A binder for this site on the bacterial chemotaxis protein CheW faced a mixed chemical problem. Aliphatic side chains, which are best shielded from water, lay among charged residues and strand backbone groups, which need polar partners if that water is removed. All structures and binding outcomes described here were computed, not measured.

The target sequence was: MNASIHQGNEHAPDGSLGGKYLTFKLGDEEYGVQILKVREIIGLMDITKVPQMPSYVKGVINLRGKVIPVIDLRTKFSLPQVEYTDQTCIIVIDVGGMVGTIVDSVQEVADISGEEIEPPPPMSSEVNSEIILGLAKSKENVKILLDIDKVLDVHQLQNVLDSAETQAEPQA

The starting design, a 67-residue minibinder, was: MEEIIREAKEYVKENGYITAEDAKELLRKHGLDDKAEEFFEYIKDFGPDRLNFREFKIHFEVFMANQ

Folding the sequences together gives this model.
């Protein structure tokens, strides 16, 4: 499943990129992650900071006995930081390990047809098109569909996961 | 799947909200007894006790995608 999605970017007939996406907001922009990558959505909880981690790693949480690193997508995408609100939540994503991602708010589970998905525009800047599956355009807005496996470097995350398990003992 | 969503929509329309306990009983009613307690705990990790229909639908769809 995963490999065919990456291969079908410009040639995504029959909905190879189409399907269900969990959409969420970071600022004014709406993003989507394929629902099969999402394990659950939890409310913001106490995050135990872990020293000497990459800037986008906010720390770890204890989710029903599992120590899960939590990253800040705003930092990862070089977006302005904002104060957390009561709409802030953590999307738990499986990328070869469980990773929590802080988002401003979740929006919906959207059925997005392959016909709605355009390839990311060719860019002359440093915009990393490798992390974007495509743009889903509708009458209301544009959704930025993320290749979450590429957004979250699996090898780097394994090292973070190993370090987090040895350094953090969050309260249950 | 679609039946549970439809019934939850009517439940919220009539009652104003749906709780994690209500959601558990809804799954049991539709023969998902083996998943009902897990879904209850799943919703409880989100925080609010009372969900509107949109919130229920998101959590249920994500939950069922993992079953």
């Amino acid at each position: 499943m995963n490999a065919s999605i990456h291969q079908g970017n410009e040639h995504a007939p029959d909905g190879s990129l189409g399907g269900k996406y969990l959409t969420f907001k970071l600022g004014d922009e709406e993003y989507g992650v394929q629902i099969l990558k999402v394990r659950e959505i939890i409310g913001l909880m106490d995050i135990t900071k872990v020293p000497q981690m990459p800037s986008y790693v906010k720390g770890v949480i204890n989710l029903r006995g599992k120590v899960i690193p939590v990253i800040d997508l705003r930092t990862k995408f070089s977006l302005p930081q904002v104060e957390y609100t009561d709409q802030t939540c953590i999307i738990v994503i499986d990328v070869g390990g469980m990773v929590g991602t802080i988002v401003d708010s979740v929006q919906e589970v959207a059925d997005i047809s392959g016909e709605e998905i355009e390839p990311p525009p060719p860019m002359s800047s440093e915009v990393n098109s490798e992390i974007i599956l495509g743009l889903a355009k509708s009458k209301e807005n544009v959704k930025i569909l993320l290749d979450i496996d590429k957004v979250l470097d699996v090898h780097q995350l394994q090292n973070v996961l190993d370090s987090a398990e040895t350094q953090a003992e969050p309260q249950a | 799947m679609e039946e549970i969503i439809r019934e939850a929509k009517e439940y919220v329309k009539e009652n104003g909200y749906i709780t994690a306990e209500d959601a558990k009983e809804l799954l049991r009613k539709h023969g998902l007894d083996d998943k009902a307690e897990e879904f209850f705990e799943y919703i409880k990790d989100f925080g609010p006790d009372r969900l509107n229909f949109r919130e229920f639908k998101i959590h249920f769809e994500v939950f069922m995608a993992n079953q």

The binder met the target with two helices. From helix 3, Y42, D45 and F46 lay along target residues R39 to G43, and D45 also reached target R64. From helix 4, I58, H59, E61, V62, A65 and N66 contacted target K20, I35, V38, R39, I41, E108 and V109. Each mutant was made from, and compared with, the best design so far, termed the reference.

## Mutant 1

The swaps were Y42->F, I58->V, E61->M and N66->V. Binder Y42 and N66 had hydrogen-bonded to the target backbone, I58 had touched target E108, and E61 had paired with target K20. Predicted binding moved sharply downward. All four replacements kept some packing, but the hydrogen bonds and salt bridge were gone. Lost polar pairing was a plausible cause, although no swap was isolated.

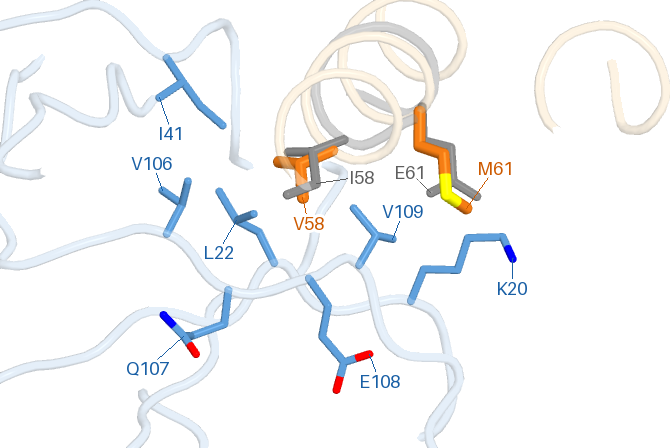
I58->V and E61->M are shown with old side chains in gray, new ones in orange, and target residues, including K20, E108 and V109, in blue. Only one of the repeated predictions is pictured each time, with dashes for its possible hydrogen bonds; the discussion ignores those that don't recur across predictions.

## Mutant 2

K35->L altered a helix 3 residue with no lasting target contact. The swap was predicted to leave the binder about as potent as the reference, and was not kept. Leucine also stayed clear of the target, and small packing gains by binder F46 and R54 apparently mattered little.

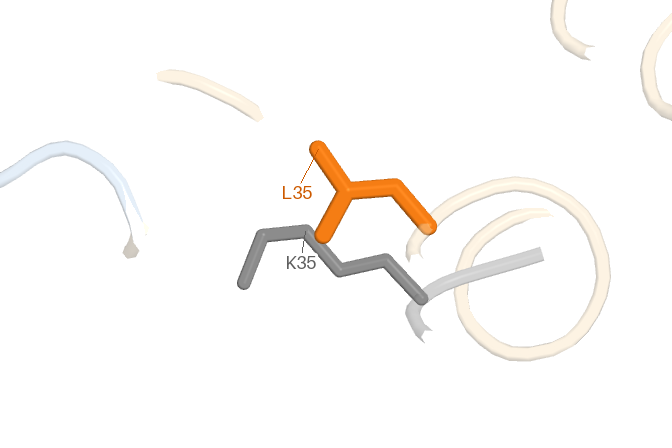
K35->L is shown with no target residue near enough to draw.

## Mutant 3

This mutant combined D45->E, F46->I, R54->E and N66->I. On the target, D45 had paired with R64, F46 had rested on I41 and I42, R54 had grazed V106 and Q107, and N66 had hydrogen-bonded to V38 and R39. Computed affinity fell far below that of the reference. No reliable binding geometry emerged, perhaps because both contact helices were disturbed at once.

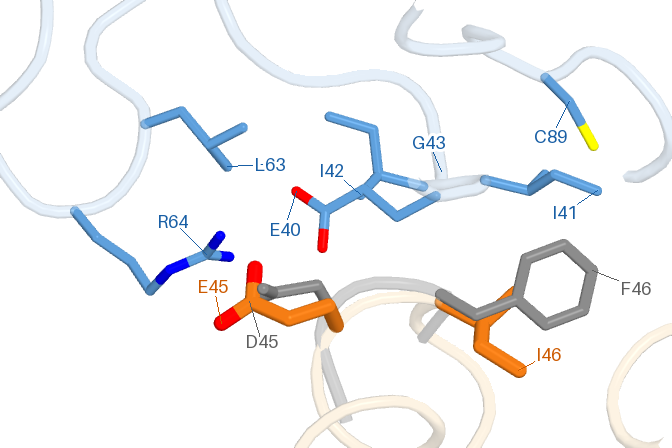
D45->E and F46->I are shown near target E40, I41, I42 and R64.

## Mutant 4

F46->W and V62->D changed two hydrophobic contacts, the first with target I41 and I42, the second with target I35 and V38. The computed verdict was strongly detrimental, and the binder could not be placed with confidence. Burying a carboxylate among aliphatic groups is costly, and the indole may have been too large, but the two effects could not be separated.

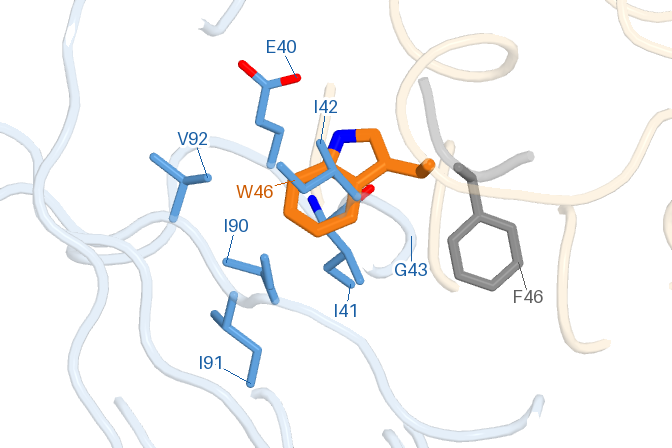
F46->W is overlaid on the earlier pose, beside target I41, I42 and V92.

## Mutant 5

The swaps were F46->R, R54->M, A65->Q and N66->F. The old residues had, respectively, covered target I41 and I42, brushed V106 and Q107, touched I35, and hydrogen-bonded to V38 and R39. Carrying these swaps, the binder was expected to attach far less firmly. Its placement was uncertain, so a charge on a hydrophobic patch and the missing amide remained only candidate explanations.

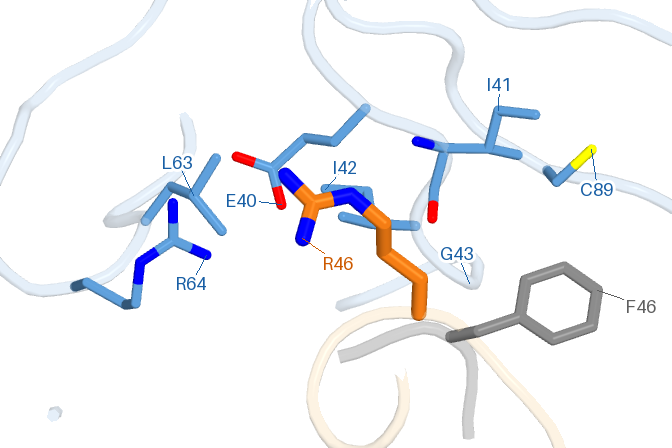
F46->R is overlaid on the earlier pose, near target I41, I42 and R64.

## Mutant 6

I58->V shortened a helix 4 residue that lay against target E108. As far as predicted binding went, the swap was essentially neutral, and the reference stood. Valine kept the contact, suggesting that the extra carbon was dispensable. Elsewhere, binder Y42 gained a hydrogen bond to the target I41 backbone, while binder E61 lost its salt bridge.

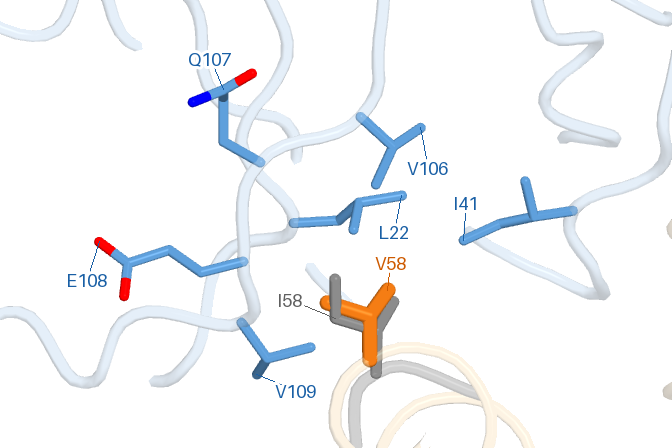
I58->V is shown near target V106, Q107 and E108.

## Mutant 7

A65->G removed the methyl group that helix 4 placed on target I35. The predicted effect on binding was steeply downward. Glycine only grazed target L36, and the salt bridge from binder E61 lapsed, although binder D45 gained contact with target L63. Lost hydrophobic packing and the poor helix propensity of glycine were both likely contributors.

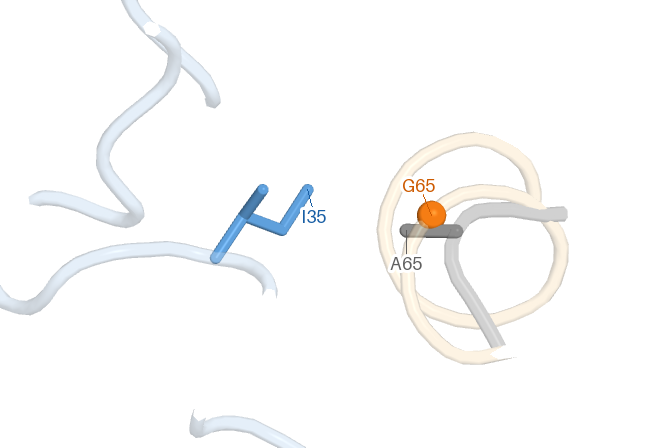
A65->G is shown beside target I35.

## Mutant 8

V62->F enlarged the helix 4 residue seated against target I35 and V38. The swap was predicted to render the binder far less potent than the reference. No dependable pose was found. Since phenylalanine is also hydrophobic, its size or shape was the probable difficulty.

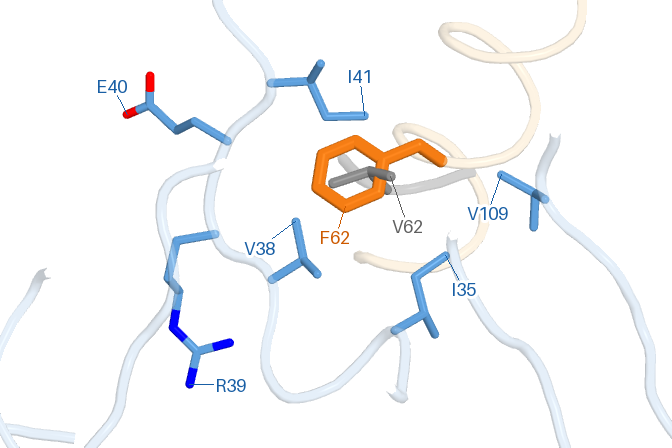
V62->F is shown among target I35, V38, R39 and I41.

## Mutant 9

E61->W replaced the glutamate that paired with target K20 and touched V109. Modelled affinity decreased relative to the reference. Tryptophan lay against both residues but could not form the salt bridge. Mutant 6 had lost that bridge without penalty, so the bulk of the indole or the removal of the charge itself may have contributed.

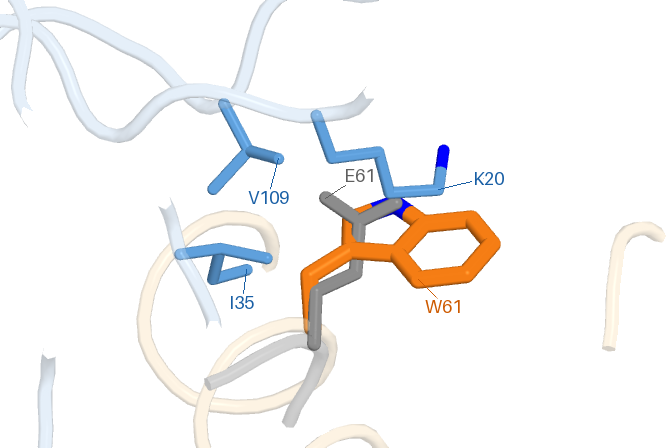
E61->W is shown with target K20, I35 and V109.

## Mutant 10

N66->T changed the residue at the end of helix 4 that hydrogen-bonded to the backbone of target V38 and R39, and to the R39 side chain. The prediction judged it strongly detrimental. Threonine still touched R39 but made none of those bonds, and binder E61 lost its salt bridge. A short hydroxyl side chain apparently could not replace an amide, which reaches further and has separate donor and acceptor atoms.

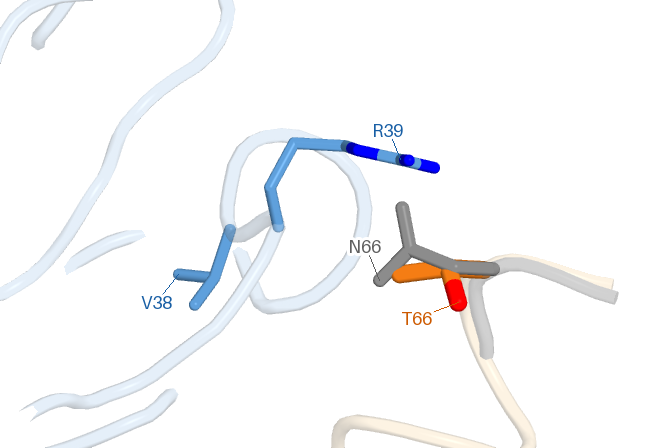
N66->T is shown beside target V38 and R39.

## Mutant 11

E14->R altered a helix 1 residue with no stable target contact, and I58->T altered the residue against target E108. With both swaps, the binder was expected to attach more firmly, and it became the reference. R14 stayed off the target, T58 kept the E108 contact, and binder E61 lost its salt bridge. The contacts did not explain the gain, though a hydroxyl may have suited this polar surface, or the altered net charge may have helped.

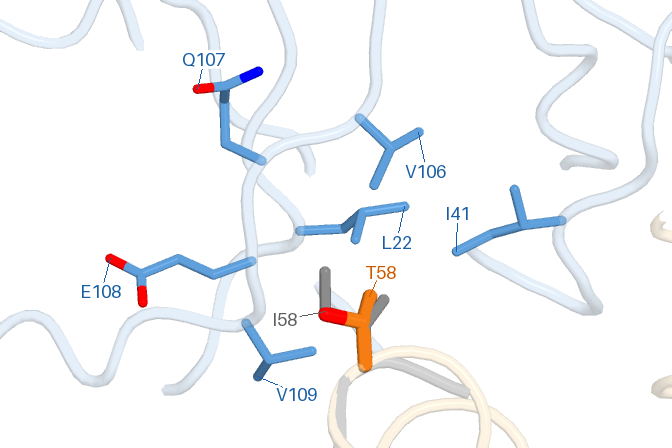
I58->T is shown near target V106, Q107 and E108.

## Mutant 12

A65->G was applied to the new reference, in which alanine still touched target I35. For predicted binding, the swap was highly detrimental. Glycine held no persistent contact with the target. The agreement with mutant 7 strengthened the inference that this position needed a side chain, whether for packing or for helix stability.

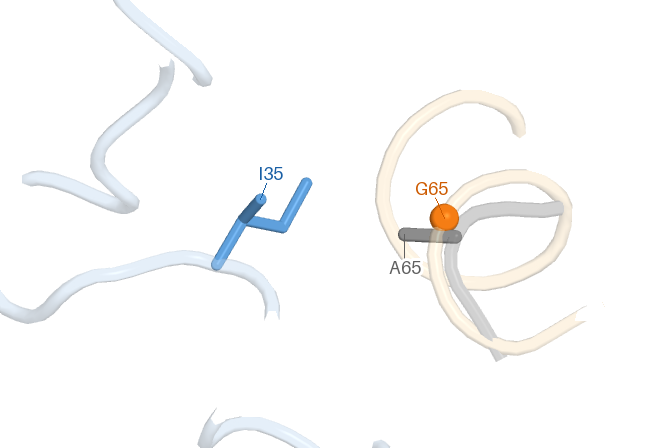
A65->G is shown next to target I35.

## Mutant 13

F46->L was paired with N66->Y. F46 had contacted target I41, I42 and C89 and shared a backbone hydrogen bond with G43, while N66 had bonded to target V38 and R39. Computed binding shifted far downward. Leucine retained only I42, tyrosine merely leaned on R39, and binder V62 parted from target V38. The lost amide bonds recalled mutant 10, leaving the cost of leucine unresolved.

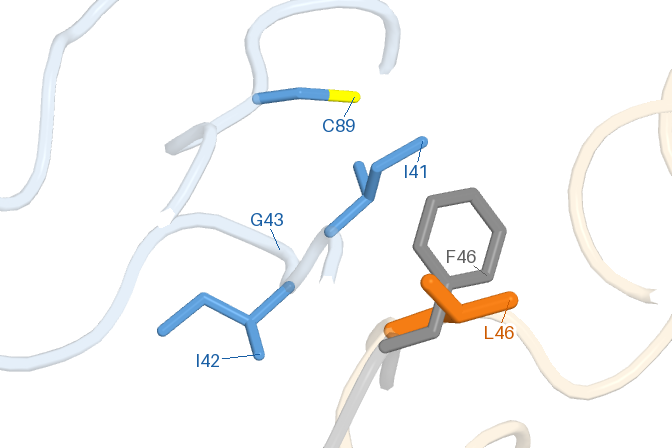
F46->L is shown with target I41, I42, G43 and C89.

## Mutant 14

Y42->R replaced a helix 3 tyrosine that, in this reference, rested on target E40. The swap was predicted to make the binder more potent, and was carried forward. Arginine preserved the packing and added a salt bridge to E40. That pairing probably outweighed both its closeness to the positive target R64 and a lost contact between binder D45 and target I42.

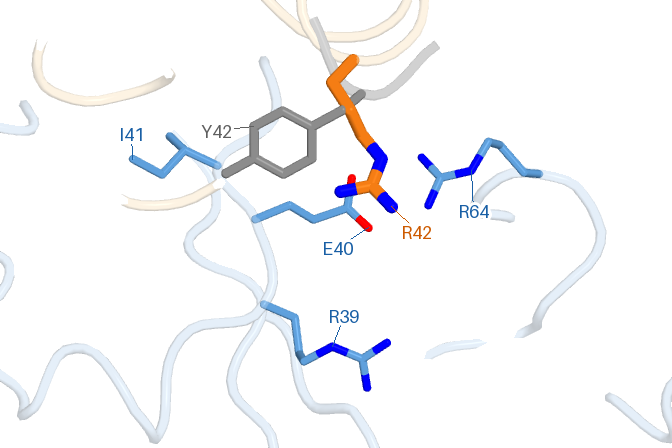
Y42->R is shown with target R39, E40, I41 and R64.

## Mutant 15

The swaps F46->T, R54->H, T58->F and A65->I changed residues that had touched target I42, Q107, E108 and I35, respectively. Predicted affinity dropped far below that of the reference. T46 kept the I42 contact and the backbone bond to target G43, while H54 only brushed the target. F58 reached target L22, I41 and V106, and I65 covered I35 and L36. These ample contacts did not account for the loss, though removal of the ring at position 46 was one possibility.

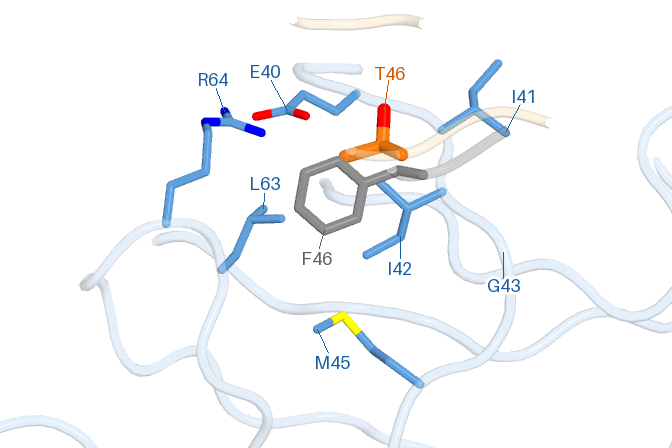
F46->T is shown near target I41, I42, G43 and M45.

## Mutant 16

This mutant carried F46->N, R54->L, K57->W and V62->I. On the target, F46 had touched I42, R54 had touched Q107, K57 had skimmed V109, and V62 had met I35 and V38. The modelled verdict was strongly unfavorable. N46 hydrogen-bonded to target E40, L54 moved to E108, W57 remained peripheral, and I62 added L22, R39 and I41. Crowding at position 62 or loss of the aromatic ring at 46 may have been responsible, but neither was isolated.

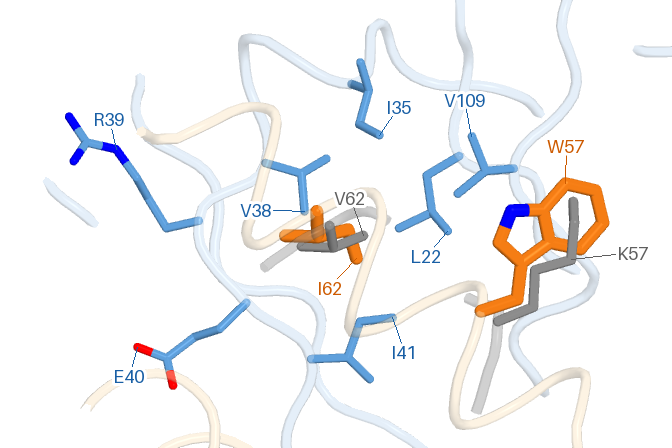
V62->I and K57->W are shown near target I35, V38, I41 and V109.

## Mutant 17

P48->K changed a loop residue between the contact helices that had no consistent target partner. Carrying the lysine, the binder was predicted to hold more firmly, and it became the reference. K48 just reached target D86, and binder D45 regained contact with target I42. Attraction to the aspartate, or relief of the backbone constraint of proline, could have explained the gain.

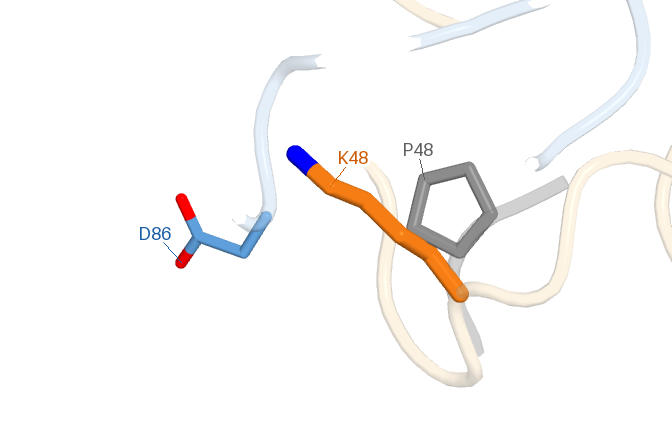
P48->K is shown beside target D86.

## Mutant 18

The swaps were I5->L in helix 1 and E55->I, H59->L and A65->H in helix 4. I5 and E55 had lacked steady contacts, whereas H59 had touched target I41 and A65 target I35. In terms of predicted binding the set was beneficial, and all four were retained. L5 stayed off the target, I55 grazed V106, L59 kept I41, and H65 spanned I35 and L36. Binder K48 and T58 gained hydrogen bonds to the backbone of target D86 and Q107, respectively, while F46 and V62 each shed some packing. Better hydrophobic coverage and the new bonds may have helped, but no single swap could be credited.

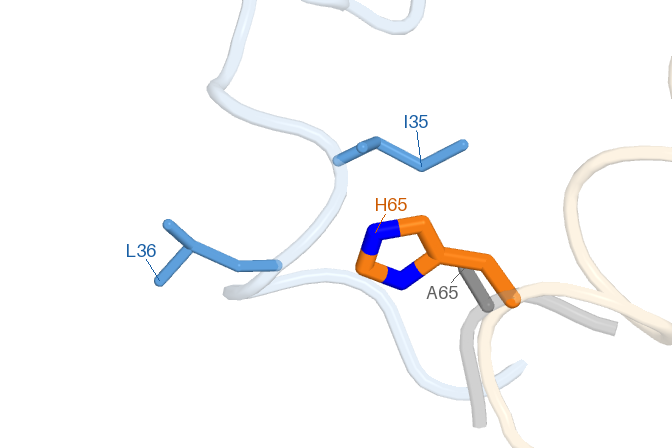
A65->H is shown with target I35 and L36.

## Mutant 19

T58->H replaced the threonine that hydrogen-bonded to the target Q107 backbone and lay against E108. Predicted binding turned sharply downward. The pose shifted, with histidine bonding to target E118 and touching P119 and L135. Binder R54 lost its hold on target Q107, and N66 lost its bond to the target R39 side chain. The ring was probably too large for the original seat.

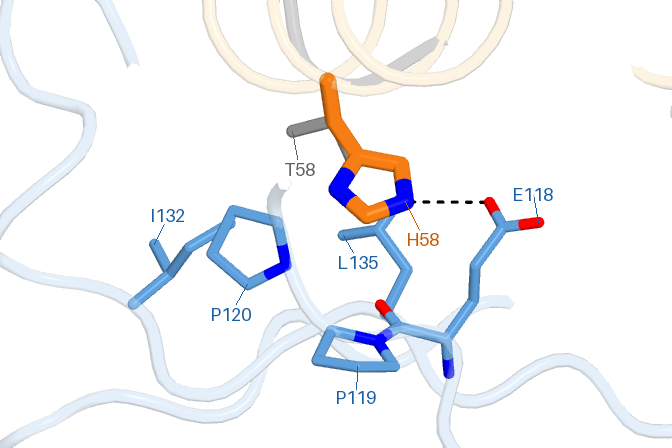
T58->H is shown near target E118, P119 and L135, with the old binder overlaid on the new pose.

## The resulting design and the demands of the site

Mutant 18 was the best design overall and was predicted to bind far better than the start. It carried I5->L, E14->R, Y42->R, P48->K, E55->I, I58->T, H59->L and A65->H.

Its sequence was: MEEILREAKEYVKRNGYITAEDAKELLRKHGLDDKAEEFFERIKDFGKDRLNFRIFKTLFEVFMHNQ

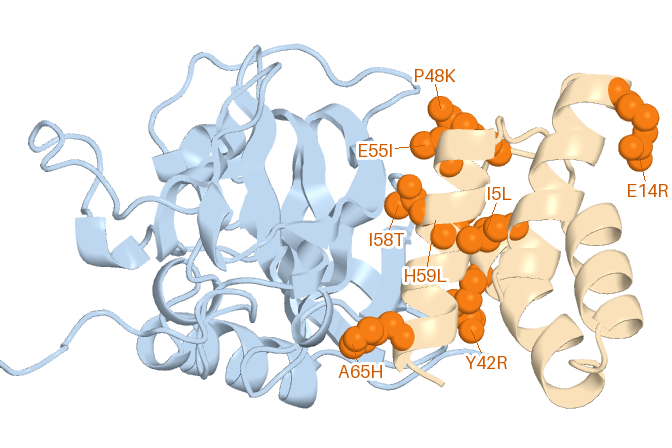
The final complex is shown with the target in pale blue, the binder in pale orange, and side chains that differ from the start as orange spheres.

On helix 4, the predictions favored closely fitted side chains alongside hydrogen bonds to the target backbone. Single swaps gave the clearest support to asparagine at binder position 66, bonded to target V38 and R39, a compact valine at 62 against target V38, and a side chain at 65, alanine or histidine, over target I35. Position 58 accepted beta-branched residues, of which threonine could also bond to the target Q107 backbone. Leucine at 59 was compatible with target I41.

On helix 3 and the following loop, the predictions favored complementary charge, with arginine at binder position 42 facing target E40, lysine at 48 near target D86, and the retained D45 paired with target R64. Phenylalanine at 46 appeared best left in place, since every mutant that replaced it fared far worse, although each also carried other swaps.

The changes to avoid, by these predictions, were glycine at binder position 65, loss of the amide at 66, and bulky rings at 58, 61 or 62. Additional contacts alone did not ensure better modelled binding, which tended to favor side chains matched in size and polarity to the target groups they faced.